A binder at this site must cover a cluster of aromatic side chains while living with the charges around it. The target, listed as a bacterial superoxide dismutase, presents W14, W15, F16, W20 and W120 among acidic residues such as E18, E21, D97 and E111. Burying rings is generally favorable, but stripping water from a charge is costly unless a partner replaces it.

Target sequence: MYRVIEMYGDYEPWWFIEGWEEDVIMSQSFDKYYDALKYYKSCWFELEKKNPLYKSRSDLMTIFWDPADKRWCDECDEYLQQYHSLALLQDEQVIPDEKLRPGYEKQTGQEKHRSCRMKWR

Starting nanobody: QVQLQESGGGLVQAGGSLRLSCKASGIKFKYYLNTWYRQAPGKERELVALINIADETRTVDSVKGRFTISRDNVQNTVYLEMNNLKPEDTAVYYCNARALVTGEDYWGQGTQVTVSS

Residues are numbered sequentially along each chain, without an antibody numbering scheme. All structures and binding outcomes here come from computation, not experiment. Each round mutates the current lead, the best design so far, and is judged against it.

## Round 1: Y31K

The binder's Y31, in CDR1, packs against target V94 and hydrogen-bonds to D97, including its backbone. With lysine here, predicted affinity is essentially unchanged, and the starting design remains the lead. K31 forms a salt bridge with target D97 and a hydrogen bond to the I95 backbone, apparently trading one set of interactions for another of similar worth.

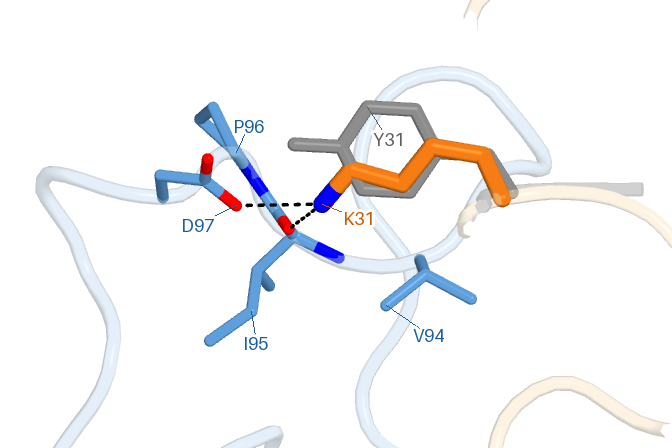
Y31K beside target V94, I95, P96 and D97, with the old side chain gray, the new one orange and target residues blue. Each close-up shows one of several predicted models, with close polar atoms joined by dashes; only those that persist from model to model count as bonds in the text.

## Round 2: Y32G

Next along CDR1, Y32 hydrogen-bonds to target Q93. Mutating it to glycine lowers predicted affinity, so tyrosine stays. The variant has no reliable modelled pose, but glycine cannot make that side-chain bond and may also loosen the loop.

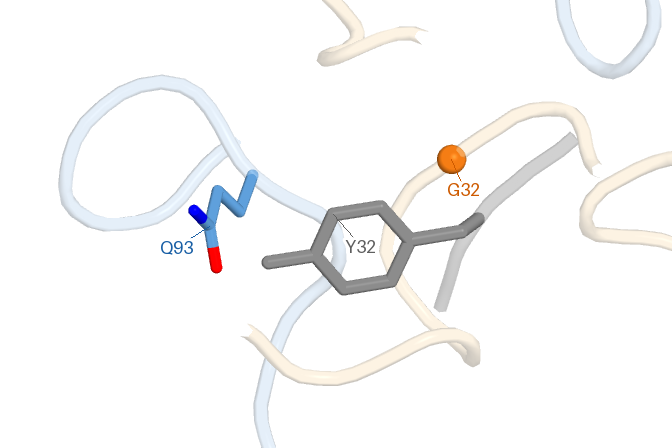
Y32G near target Q93.

## Round 3: I53L

In CDR2, I53 rests against target W14 and M61. Its isomer leucine gives lower predicted affinity and is dropped. No dependable pose emerges. Since the two residues are about equally large and hydrophobic, the position of the branch may matter.

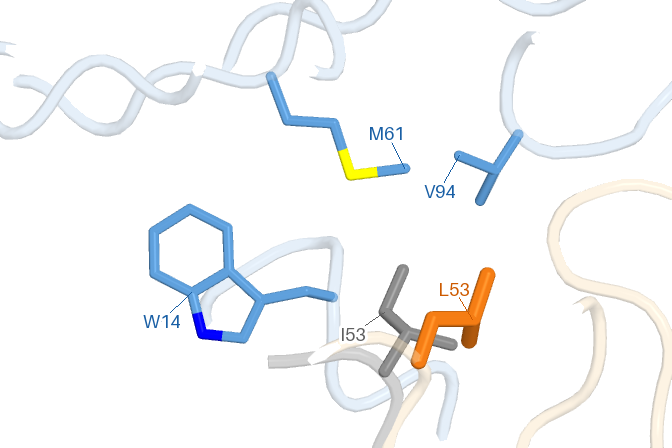
I53L with target W14, M61 and V94.

## Round 4: K30H, E56Q, R58M

The binder's K30 forms a salt bridge with target D97. In CDR2, E56 hydrogen-bonds to target W14 and W15 but lies near the acidic E12 and E111, while R58 packs on target W15 and M118 near the basic R114.

Predicted affinity is higher, and this variant becomes the current lead. H30 hydrogen-bonds to target D97. Q56 keeps the tryptophan bonds, adds one to target E111 and packs against H113, while M58 lies on target W120. Relief of like-charge repulsion in CDR2 is a plausible reason, though no mutation is tested alone.

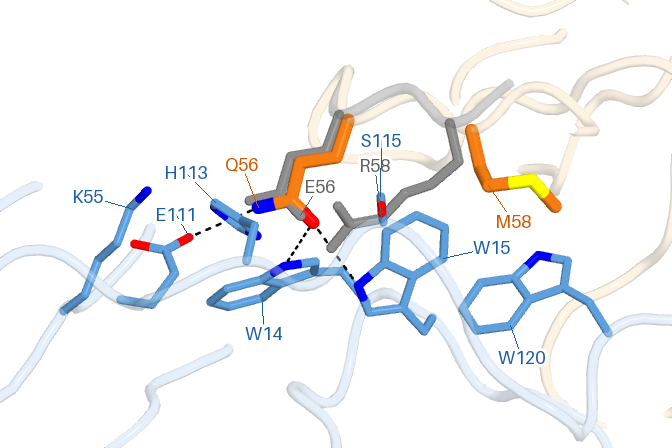
E56Q and R58M among target W14, W15, E111, H113 and W120.

## Round 5: L100F, G103K

Both mutations are in CDR3, where L100 packs against target F16 and G103 makes no lasting contact. The pair yields much higher predicted affinity and is carried forward.

F100 reaches into a hydrophobic pocket formed by target I5, F16, W20, M61 and L89, and K103 makes salt bridges with target E18 and E21. The binder's L33 and I53 now also pack on F16. The gain probably reflects fuller burial and complementary charge, in unknown proportions.

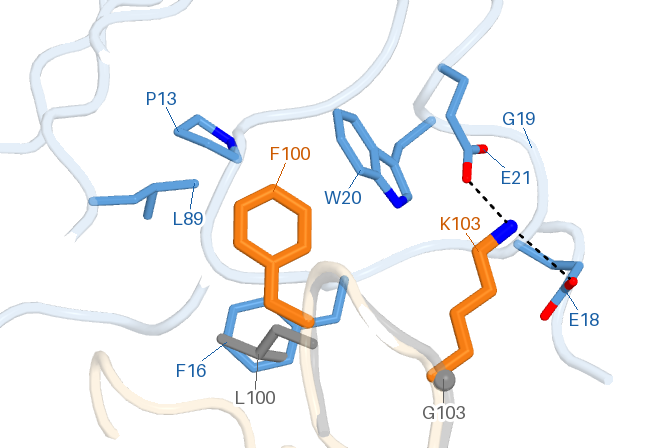
L100F and G103K with target F16, E18, W20, E21 and L89.

## Round 6: L50F

CDR2's L50 packs against target W15 and W120. Phenylalanine sends predicted affinity far lower, and the lead is unchanged. There is no trustworthy pose to inspect, but the space by these tryptophans may be too tight for another ring.

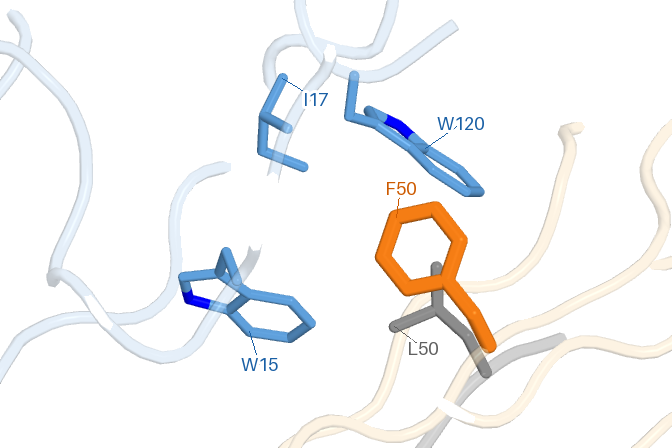
L50F beside target W15, I17 and W120.

## Round 7: F100D, V101M

The binder's F100 occupies the hydrophobic pocket, and V101 touches target W20 and E92. Predicted affinity is much lower after both mutations, and neither is kept. The complex cannot be modelled confidently. Aspartate would bring a charge to a nonpolar surface flanked by glutamates, a likely penalty, although methionine may contribute too.

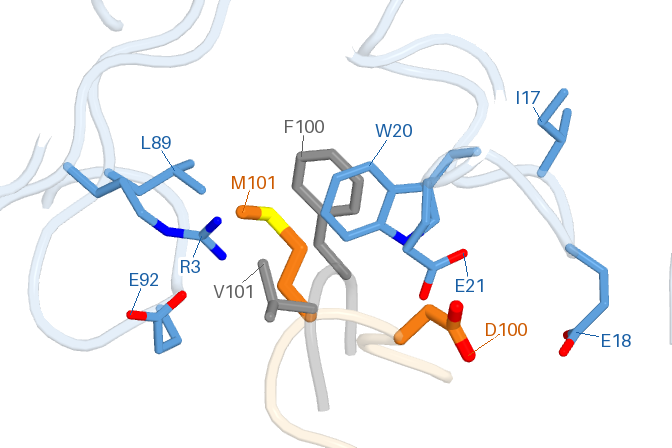
F100D and V101M laid onto the earlier design's pose, near target E18, W20, E21, L89 and E92.

## Round 8: Y31N

In the current lead, Y31 packs on target P96 and D97 and hydrogen-bonds to D97. Asparagine lowers predicted affinity, so Y31 remains. N31 only grazes target F16, V94 and D97, and the binder's R98 loses its bond to the F16 backbone. Asparagine seems too short to bridge a gap that tyrosine and lysine both span.

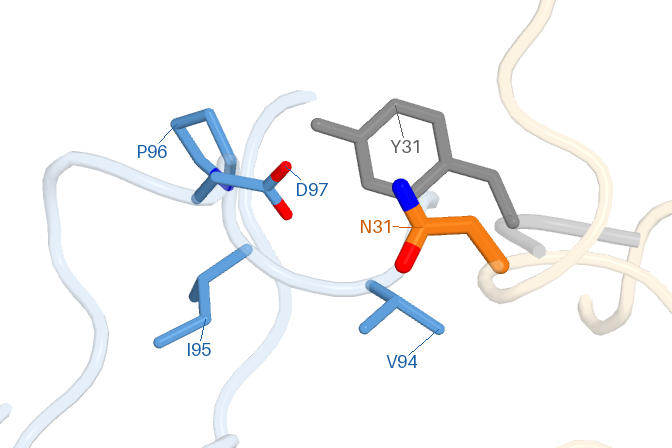
Y31N alongside target V94, I95, P96 and D97.

## Round 9: K28R, Y31Q, L50A

In the binder, K28 brushes target D97, Y31 engages P96 and D97, and L50 contacts W15 and W120. The variant has lower predicted affinity and is set aside. R28 finds no stable partner, Q31 bonds to the target's I95 backbone in place of D97, and A50 retains only W120. Lost contact at either 31 or 50 could account for the decline.

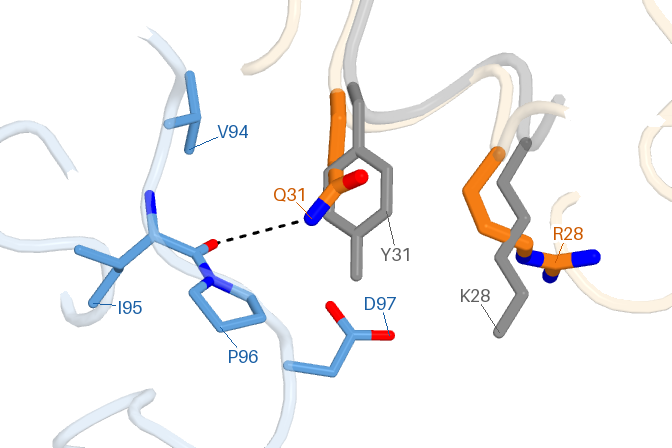
Y31Q and K28R near target V94, I95, P96 and D97.

## Round 10: Y32F, L33R, N52Q

The binder's Y32 now only skims target F16 and Q93, while L33 packs on F16 and N52 on W14 and W15. Together these mutations make predicted affinity much lower, and the lead stands. No credible pose results. Arginine may be hard to bury among the target's rings, but the longer glutamine or the missing hydroxyl could also be responsible.

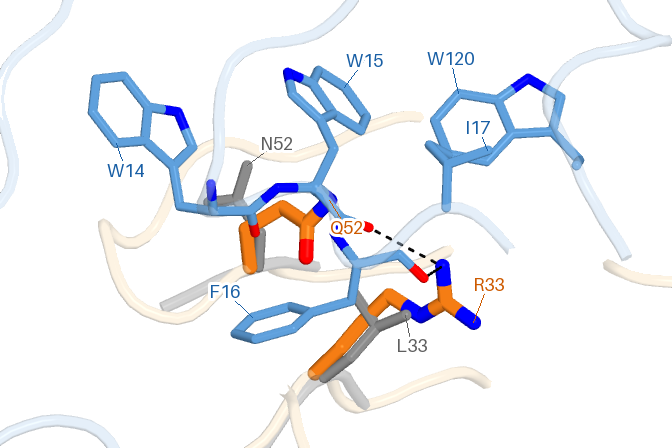
N52Q and L33R with target W14, W15, F16 and W120.

## Round 11: K28W, F100D

The binder's K28 lies at the fringe by target D97, and F100 sits in the pocket by F16 and W20. Predicted affinity falls far lower, and both mutations are discarded. Again the pose is unresolved. F100D is shared with round 7, which strengthens the suspicion that the pocket disfavors aspartate without isolating that effect.

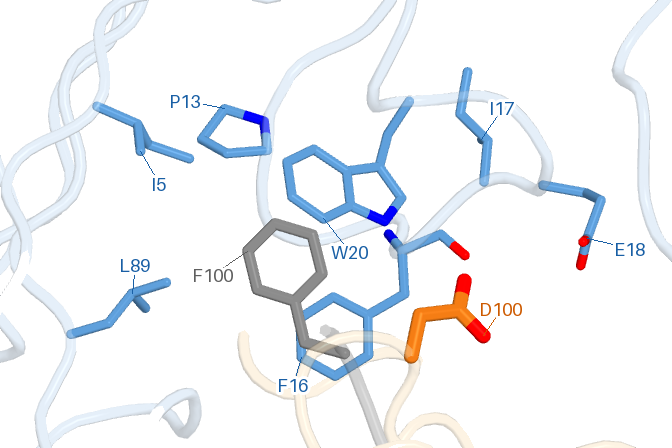
F100D laid onto the earlier design's pose, among target I5, F16, W20 and L89.

## Round 12: H30G, L33A, T57L

The binder's H30 bonds to target D97, L33 contacts F16, and T57 just reaches W15. This combination has much lower predicted affinity and is not retained. Without a reliable pose the cause is uncertain, though shortening the CDR1 side chains would presumably sacrifice both a hydrogen bond and hydrophobic packing.

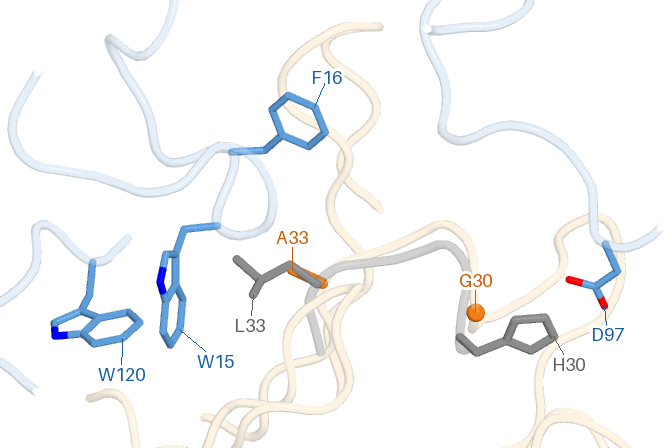
L33A and H30G with target W15, F16, D97 and W120.

## Round 13: M58R, F100L, K103G

These mutations restore starting residues. In the lead, M58 packs on target W15 and W120, F100 fills the pocket, and K103 pairs with E18 and E21.

Predicted affinity is far lower, so the lead keeps all three. R58 touches only target M118, L100 only F16, and G103 nothing consistently. The binder's R98 also loses its bonds to target F16 and E18. The result supports the earlier gains as a group.

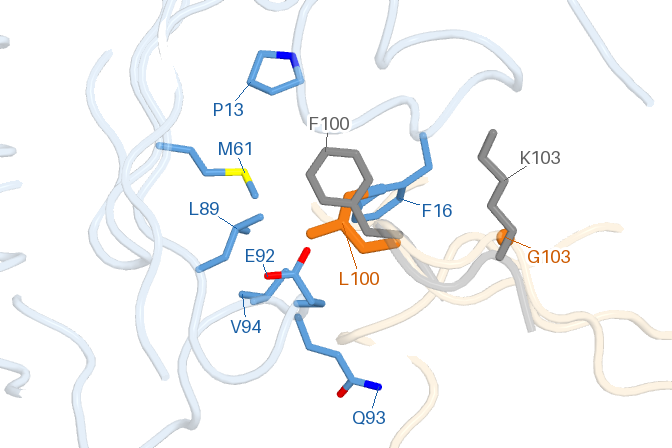
F100L and K103G with target P13, F16, M61, L89 and E92.

## Round 14: L50P, I53F, T57G

Within CDR2, L50 contacts target W15 and W120, and T57 grazes W15. I53 packs on target W14, F16 and M61, and its backbone bonds to target R57.

Predicted affinity stays about level, and the lead is not replaced. P50 preserves both tryptophan contacts, and G57 still grazes W15. F53 packs on target W14, F16 and V94 and makes a backbone bond with W14. Meanwhile, the binder's H30 and Y31 give up their bonds to D97 and pick up contacts along target Q93 to I95. Gains and losses may cancel, so position 53 need not be isoleucine in every setting.

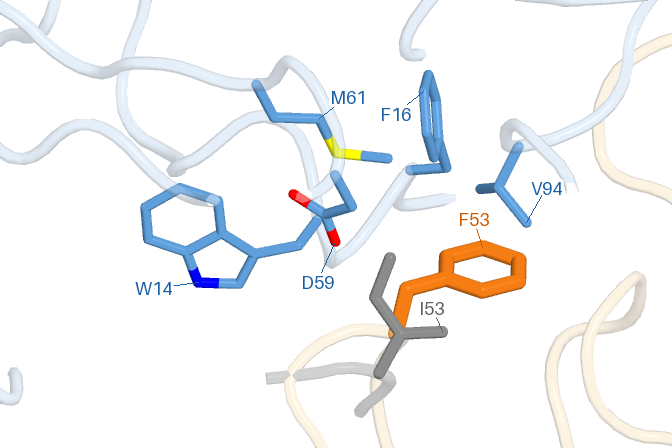
I53F among target W14, F16, D59, M61 and V94.

## Round 15: H30K, M58K, A99P

The binder's H30 bonds to target D97, M58 covers W15 and W120, and A99 in CDR3 lightly touches F16. Lower predicted affinity leaves the lead in place.

K30 regains its salt bridge with target D97. K58 exchanges target W120 for M118 and a bond to the R114 backbone. P99 still grazes F16, but the binder's R98 loses its bonds to target F16 and E18. Proline may distort CDR3, or a positive charge near R114 may be costly.

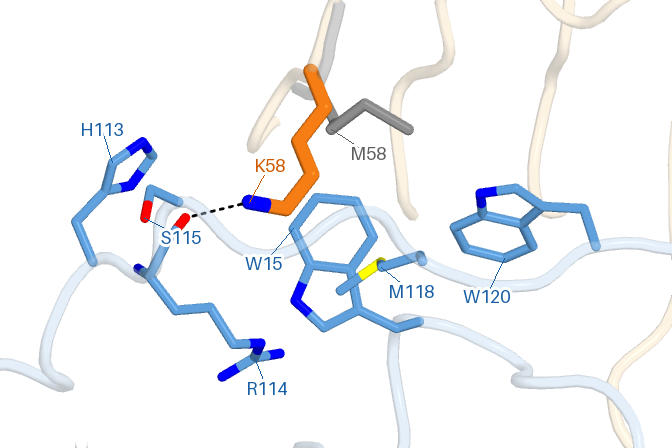
M58K beside target W15, R114, M118 and W120.

## Round 16: Y32A, A54L

The binder's Y32 has slight contact with target F16 and Q93, and A54 in CDR2 packs against W14. Predicted affinity is much lower, and the variant is dropped. No convincing pose is available. Leucine might crowd the tryptophan, while the loss of tyrosine recalls round 2 and could weaken the loop's own structure.

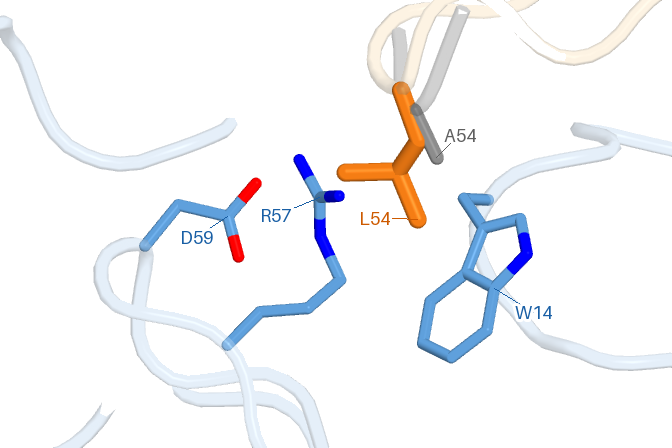
A54L laid onto the earlier design's pose, near target W14, R57 and D59.

## Round 17: L33F, T57S

The binder's L33 sits against target F16, and T57 is marginally in touch with W15. The mutations leave predicted affinity far lower, and neither is adopted. F33 packs on target W120 instead of F16, while S57 remains marginal. The binder's M58 loses W120, and H30 loses its bond to D97. The larger ring may displace its neighbors, although serine's role is not separately tested.

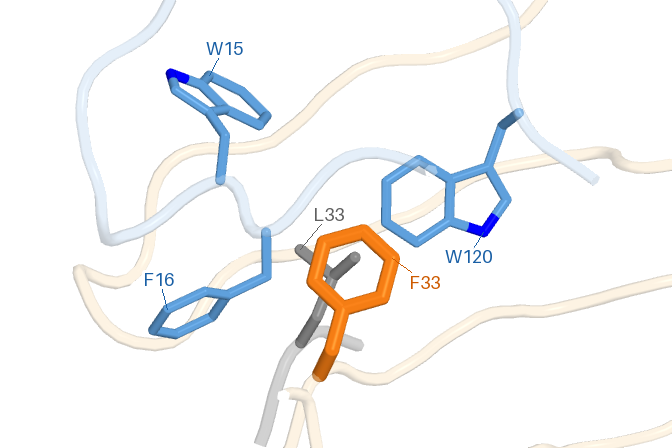
L33F with target W15, F16 and W120.

## Round 18: D105E

D105, in CDR3, has no persistent contact with the target. Lengthening it to glutamate gives higher predicted affinity, and the variant becomes the lead. E105 has no steady contact either, and the binder's K103 loses its salt bridge with target E18. The contacts do not explain this gain.

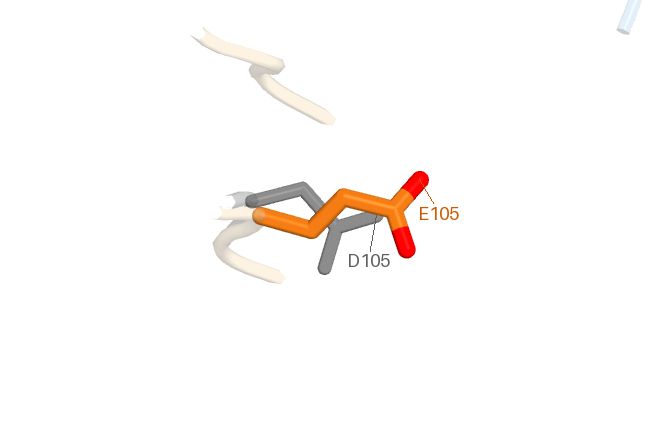
D105E, with no target residue close enough to be drawn.

## The final design

The best design overall is that of round 18, carrying K30H, E56Q, R58M, L100F, G103K and D105E. Its interface is confidently modelled, and its predicted affinity is much higher than that of the starting nanobody.

Final sequence: QVQLQESGGGLVQAGGSLRLSCKASGIKFHYYLNTWYRQAPGKERELVALINIADQTMTVDSVKGRFTISRDNVQNTVYLEMNNLKPEDTAVYYCNARAFVTKEEYWGQGTQVTVSS

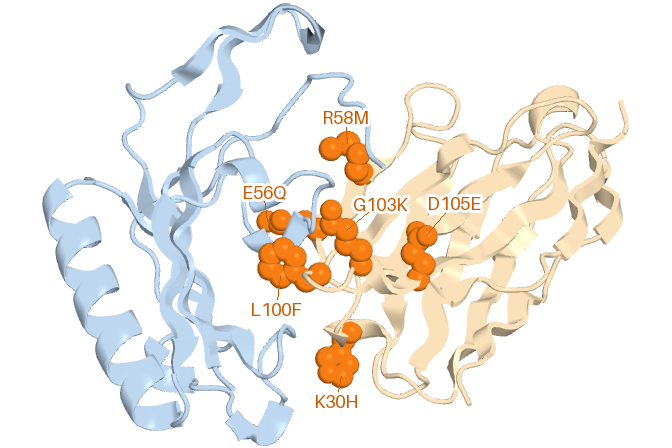
The whole final complex, with the target pale blue, the binder pale orange and side chains that differ from the start as orange spheres.

## What the target wants

The predictions favor hydrophobic side chains fitted closely to the target's aromatic cluster. Binder position 100 suits phenylalanine, which fills the pocket of target I5, F16, W20, M61 and L89, with V101 alongside. Leucines at binder positions 33 and 50, together with N52, I53 and A54, cover target W14, W15, F16 and W120.

Around this core, the favored binder has neutral Q56 near target E111, nonpolar M58 on W15 and W120, and positive K103 facing E21. Its H30 and Y31 hold target D97, and position 31 appears to need reach, with lysine a comparable alternative. Glutamate is preferred at binder position 105 for reasons that remain unclear.

Tested singly, Y31N, Y32G, L50F and I53L all lower predicted affinity and are best avoided. The predictions also caution against aspartate at binder position 100, replacing L33, enlarging A54 and a positive charge at 58, although that evidence comes only from combined mutations.